The target is the ESX-1 secretion-associated protein EspD from Actinomycetota.

Target sequence: MSDLGQQVGDVSVPESTEEFYAREFTVFNPAGSVGVTCNGRGQISALMLEPEALTNDETLAEEIVAIAGLARAKQRMELRLFTLLSAEAQGRNPDPIDRFCRRTQKLPTPEEYQDMESAEFARRYPA

Starting binder: MDEEEEENREEEEILEDLIEAVKKALKKLRKKGYDPPEVEKKFEKIIRFLESILRELKEEDEED

A model of the two together, with the target as the first chain:
């Protein structure tokens, strides 16, 4: 519905803060054999490993750390989006909030997150 | 300076959570009875590696 009935307030409001905190953000390596989940509070909450796919003990730990960092960065990107959408739903001016997210919290934009993921994958998994 | 300290603290939180997640994954494997010694050694190596990084990060925080 493209009219004013989008109800920038209640109906079109993004999830509540508690609903956001319960969300999970998962990143997998390209092979899908290593996955790390970060919840909406920014906590690493799960690790998914294919036991039979484990072939190199020493590089696996470094890979897990790298994927965990991406999962946290993904959560921070989603926090930025949630913060801005919530502000718009409350009728607040998004400009100072966007500046706070960018300068103070240093939360990545979706493009910045995608660049981070692509750079890490290119560095770690050269084709 | 404050940015470097904040980054170290964030990395510490990630590592602490990750160490717990690895320990939980190992505990689940033990409960299912799928616990070959080779898998346990790999998990122990991962835990030791993560703990060594965390120890180094905590030493850096003490300097600040």
């Amino acid at each position: 519905m493209s009219d004013l009935g989008q109800q920038v307030g209640d109906v079109s409001v993004p999830e509540s803060t508690e609903e956001f905190y319960a969300r999970e953000f998962t990143v997998f390596n390209p092979a899908g054999s290593v996955g790390v989940t970060c919840n909406g509070r920014g906590q690493i909450s799960a690790l998914m490993l294919e036991p039979e796919a484990l072939t190199n003990d020493e590089t696996l730990a470094e890979e897990i750390v790298a994927i965990a960092g991406l999962a946290r960065a993904k959560q921070r990107m989603e926090l930025r989006l949630f913060t801005l959408l919530s502000a718009e739903a409350q009728g607040r001016n998004p400009d100072p909030i966007d500046r706070f997210c960018r300068r103070t919290q240093k939360l990545p934009t979706p493009e910045e997150y995608q660049d981070m993921e692509s750079a890490e994958f290119a560095r770690r998994y050269p084709a | 300076m404050d940015e470097e300290e904040e980054e170290n603290r964030e990395e510490e939180e990630i590592l602490e959570d990750l160490i717990e997640a690895v320990k939980k994954a190992l505990k689940k494997l033990r409960k299912k009875g799928y616990d070959p010694p080779e898998v346990e050694k790999k998990f122990e190596k991962i835990i030791r590696f993560l703990e060594s990084i965390l120890r180094e990060l905590k030493e850096e925080d003490e300097e600040d």

All structures and outcomes described here were computed, and none was measured in an experiment.

## Mutant 1: Lys42 and Ile46

Changing the binder's Lys42 to His and Ile46 to Trp gave a far poorer predicted binder, with no reliable pose. Lys42 had hydrogen-bonded to the backbone of the target's Leu54 and formed a salt bridge with its Asp57, while Ile46 had rested on its Leu60, Ala61 and Ile64. Histidine's shorter reach, tryptophan's bulk, or both may have been responsible.

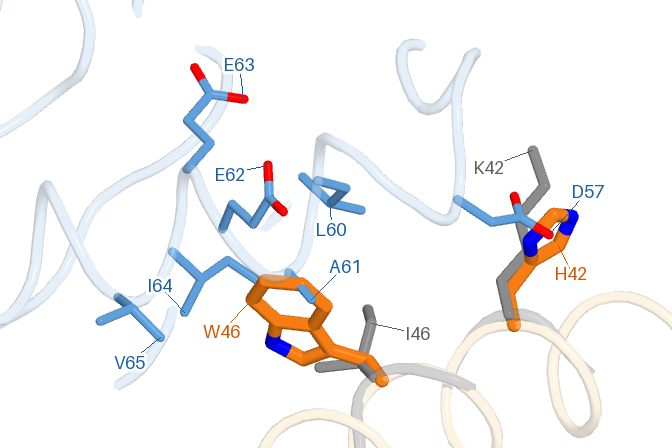
Lys42 to His and Ile46 to Trp, overlaid on the earlier pose near the target's Asp57, Leu60 and Ile64, with old side chains gray, new ones orange and target residues blue. Each close-up shows one of several predicted models, with close polar atoms joined by dashes; the discussion ignores those that don't recur across predictions.

## Mutant 2: Glu10 and Ile14

Glu10 to Val with Ile14 to Val, both in the binder's first helix, was predicted to be tolerated. Both valines still lay against the target's Arg72, and Val14 also met its Ile44. Glu10's salt bridge to Arg72 disappeared, suggesting that it was dispensable. The starting design was kept.

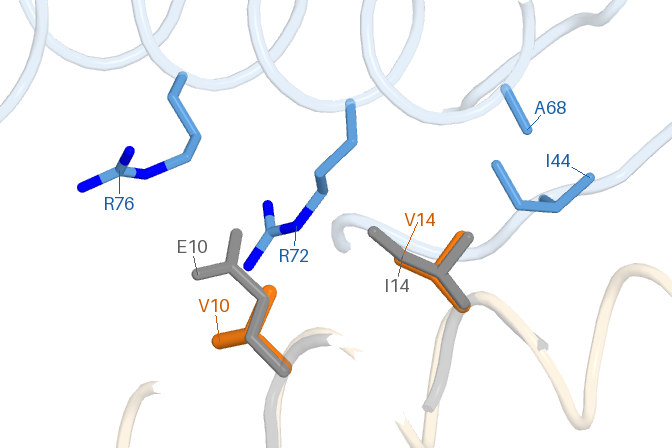
Glu10 to Val and Ile14 to Val, with the target's Ile44 and Arg72.

## Mutant 3: Ile14 and Tyr34

The calculation strongly disfavored Ile14 to Arg combined with Tyr34 to Trp, and no dependable pose emerged. Ile14 had leaned on the target's Arg72, so an arginine there may have met charge repulsion. Tyr34, in a binder loop, had made no lasting target contact, but its replacement could also have contributed.

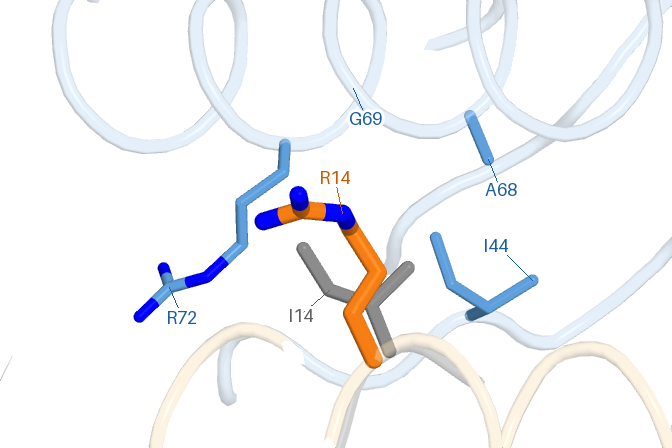
Ile14 to Arg, with the target's Ile44, Ala68 and Arg72.

## Mutant 4: Glu13 and Ala21

Glu13 to Pro with Ala21 to Glu left predicted binding about the same. Proline gave up a glancing contact with the target's Arg72, as well as being a poor helix former, and the binder's Glu10 stopped packing there. Glu21 lay along the target's strand at Ser45 and Ala46, where alanine had made little contact. Gains and losses may have offset each other, and neither edit was kept.

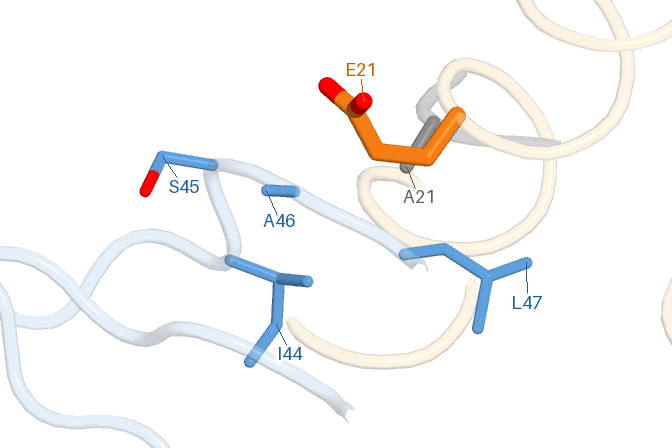
Ala21 to Glu, with the target's Ser45, Ala46 and Leu47.

## Mutant 5: Leu18

Leu18 to His was predicted to be severely damaging, leaving the binder's placement uncertain. From the first helix, leucine had nestled against the target's Ile64, Val65 and Ala68. This nonpolar patch probably could not satisfy histidine's polar ring.

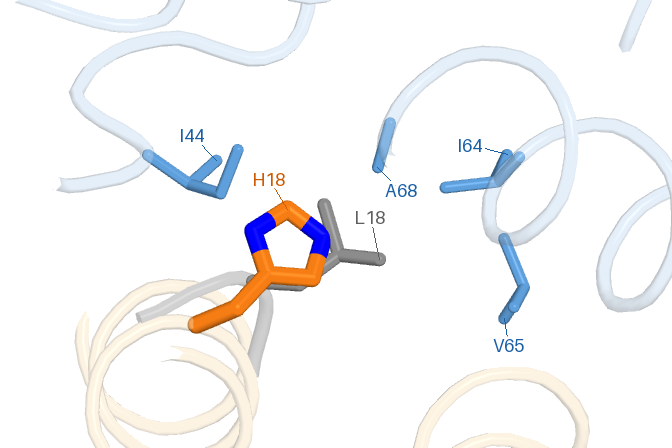
Leu18 to His, with the target's Ile64, Val65 and Ala68.

## Mutant 6: Ala21

Ala21 to Ile produced a better predicted binder, which became the best design so far. Alanine had only grazed the target's Ala46 and Leu47, whereas isoleucine covered its Ile44, Ser45 and Ala46. The binder's Leu18 also gained contact with Ile44. Glutamate had reached this strand without net benefit, albeit alongside Pro13, so nonpolar bulk may have mattered more than reach alone.

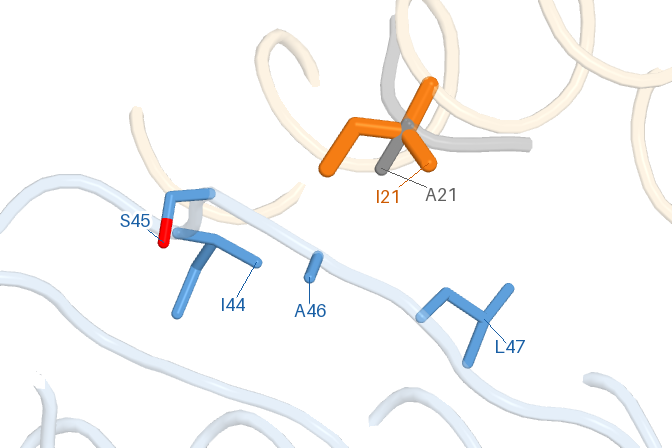
Ala21 to Ile, with the target's Ile44, Ser45 and Ala46.

## Mutant 7: Lys28

The calculation was indifferent to Lys28 to Glu, and the edit was not retained. Neither side chain made sustained contact with the target, which probably explains why reversing the charge mattered so little.

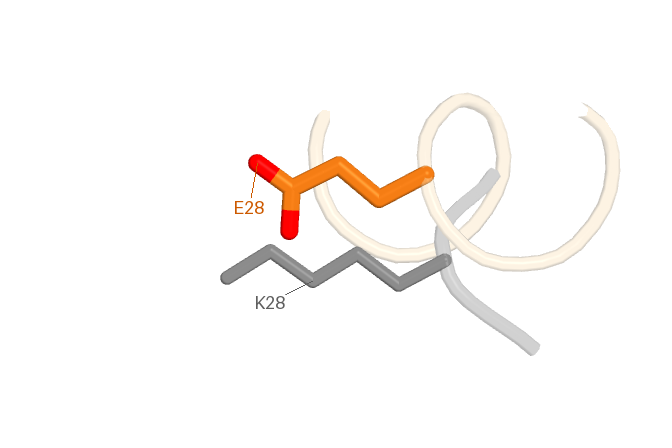
Lys28 to Glu, with no target residue near enough to draw.

## Mutant 8: Ile46

Ile46 to Leu, in the binder's second helix, was predicted to be advantageous and joined Ile21 in the best design so far. In the preceding design, isoleucine had touched the target's Leu60 and Ile64; leucine added Ala61. Moving the branch one carbon outward may have improved the fit without changing size. The binder's Glu10 also gained a salt bridge to the target's Arg76.

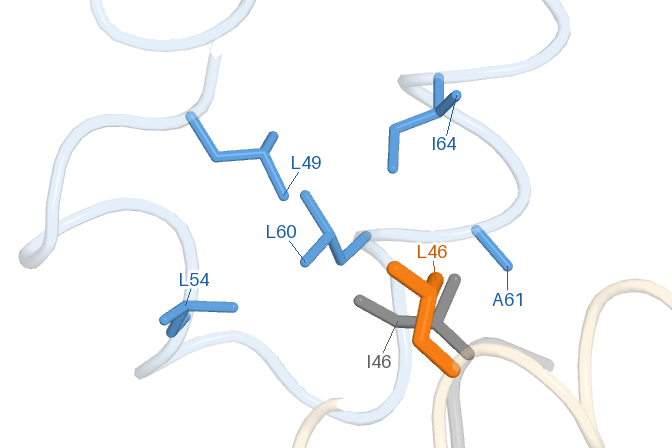
Ile46 to Leu, with the target's Leu60, Ala61 and Ile64.

## Mutant 9: Asp17 and Leu46

Asp17 to Ser together with Leu46 to Lys was heavily disfavored by the calculation, which found no convincing pose. Asp17 had hydrogen-bonded to the backbone of the target's Ile44, a link that serine might be too short to keep. Lysine brought a charge to the nonpolar site formed by the target's Leu60, Ala61 and Ile64. Either edit could have caused the loss.

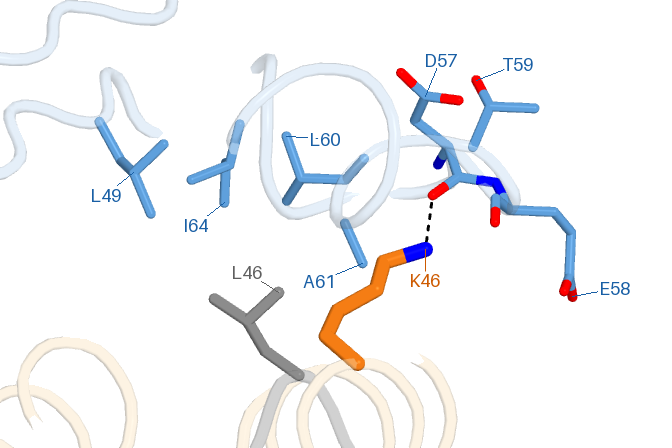
Leu46 to Lys, with the target's Leu60, Ala61 and Ile64.

## Mutant 10: Ile53

Ile53 to Met was predicted to be neutral and was not adopted. Methionine settled against the target's Ala61, Glu62 and Val65, which isoleucine had only brushed. However, the binder's Leu18 lost the target's Ala68 and the new bridge to Arg76 broke, perhaps cancelling the local gain.

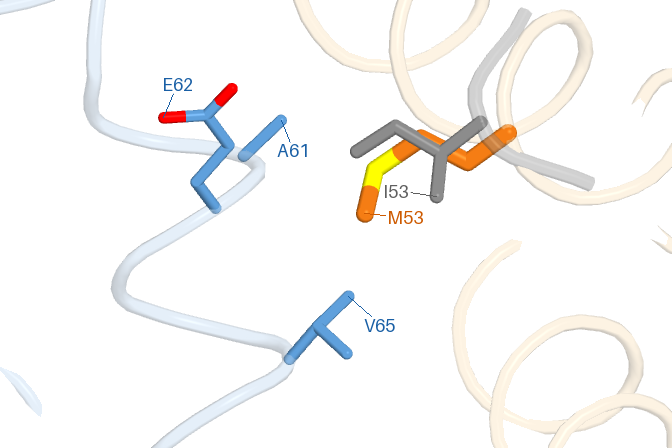
Ile53 to Met, with the target's Ala61, Glu62 and Val65.

## Mutant 11: Ile53

With Ile53 to Val, the design was a much poorer predicted binder. Valine fell out of contact with the target, and the binder's Leu15, Leu46 and Leu50 lost the target's Val65, Leu60 and Ala61, respectively, although its Phe49 gained the target's Glu62. Since methionine had been tolerated, a minimum side-chain length may have been needed to support the surrounding packing.

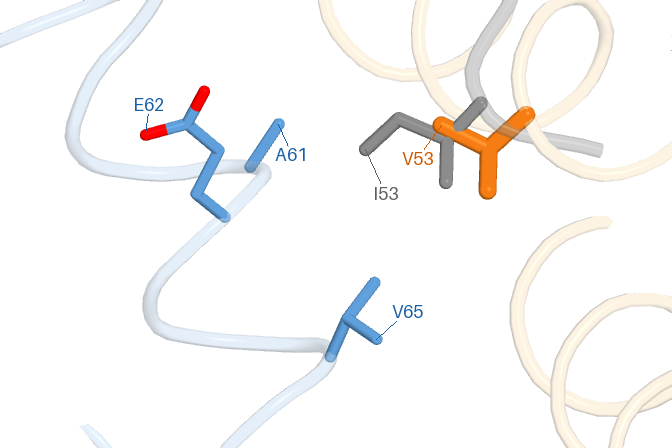
Ile53 to Val, with the target's Ala61, Glu62 and Val65.

## Mutant 12: Glu3

Glu3 to Met made little difference to predicted binding and was set aside. Glutamate had formed a salt bridge with the target's Lys106, while methionine found no stable partner. That ion pair, near the binder's tip, apparently contributed little.

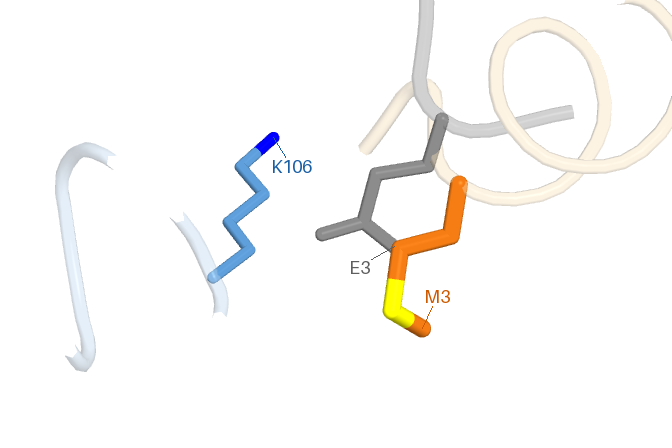
Glu3 to Met, with the target's Lys106.

## Mutant 13: Glu11

Glu11 to Arg was tolerated in the prediction but not carried forward. Glutamate had made no persistent target contact, and arginine merely skimmed the target's Val65, which offered no partner for its charge.

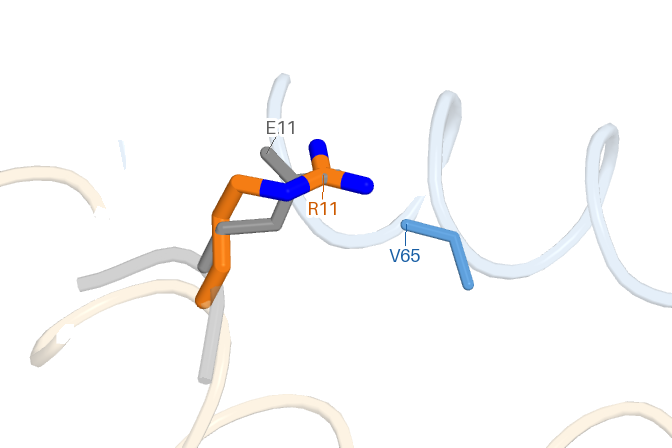
Glu11 to Arg, with the target's Val65.

## Mutant 14: Val39 and Phe49

The calculation favored Val39 to Tyr with Phe49 to Lys, and both second-helix edits entered the best design so far. Tyrosine reached the target's Leu54, which valine had not. Phe49 had rested on the target's Glu58; lysine hydrogen-bonded to that residue's backbone and lay against the target's Ala61. The binder's Lys45 gained a salt bridge to Glu58, while its Glu10 lost the one to Arg76. Added nonpolar contact and a positive charge beside an acidic loop were both plausible benefits, but neither edit was tested alone.

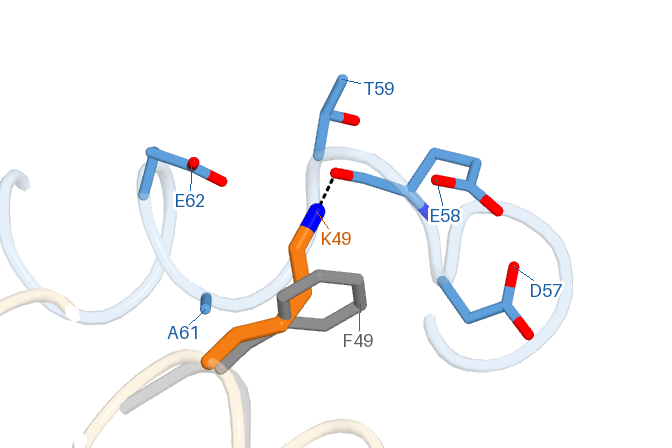
Phe49 to Lys, with the target's Asp57, Glu58 and Ala61.

## Mutant 15: Glu11

Glu11 to Lys yielded neither a better nor a poorer predicted binder and was dropped. Like arginine, lysine only just reached the target's Val65, where glutamate had made no contact. The binder's Lys49 added packing against the target's Glu58, to no evident benefit.

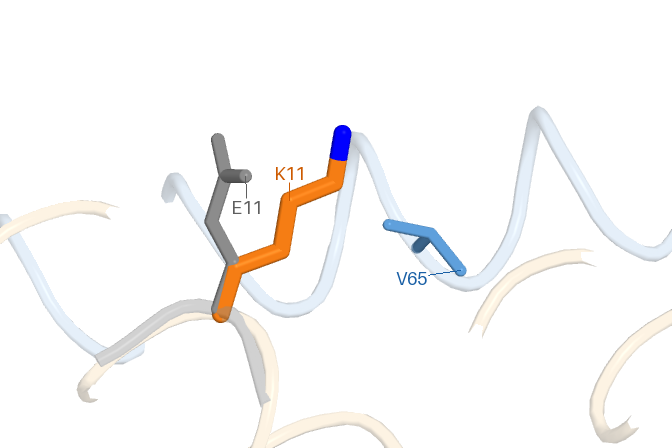
Glu11 to Lys, with the target's Val65.

## Mutant 16: Ile53

Ile53 to Met, now alongside Tyr39 and Lys49, was again predicted to be neutral and was not kept. Methionine extended isoleucine's contact with the target's Glu62 to include Ala61 and Val65. In a possible trade-off, the binder's Leu18 lost the target's Ala68, and its Lys49 lost the backbone hydrogen bond.

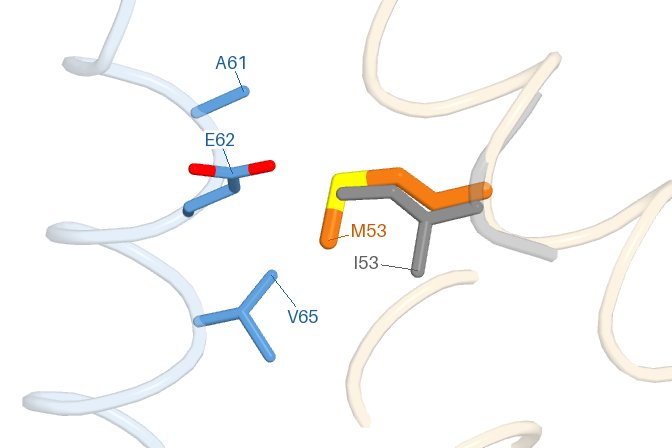
Ile53 to Met, with the target's Ala61, Glu62 and Val65.

## The final design

Mutant 14 was the best overall. Carrying Ala21 to Ile, Val39 to Tyr, Ile46 to Leu and Phe49 to Lys, it was a far better predicted binder than the start, with a confidently modelled interface.

Final binder: MDEEEEENREEEEILEDLIEIVKKALKKLRKKGYDPPEYEKKFEKLIRKLESILRELKEEDEED

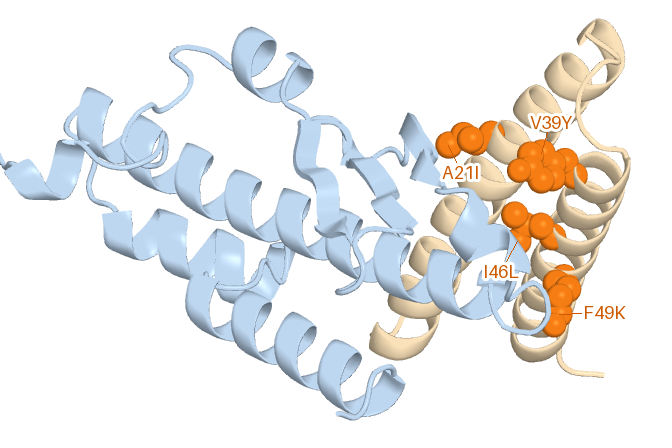
The final complex, with the target pale blue, the binder pale orange and the changed side chains as orange spheres.

## What the predictions favored

The predictions favored a nonpolar core: leucines at binder positions 18 and 46 against the target's helix from Leu60 to Ala68, isoleucine at 21 against its Ile44 to Ala46, and isoleucine or methionine at 53. Around this core, the best design placed Tyr39 on the target's Leu54, Asp17 at the backbone of its Ile44, and lysines at 42, 45 and 49 beside its acidic Asp57 and Glu58, though none of these was tested singly. Binder positions 3, 10, 11 and 28 accepted changes of charge.

The clearest things to avoid were histidine at binder position 18 and valine at 53. Tryptophan or lysine at 46, arginine at 14, histidine at 42, serine at 17 and tryptophan at 34 also warranted caution, although each was disfavored only as part of a pair.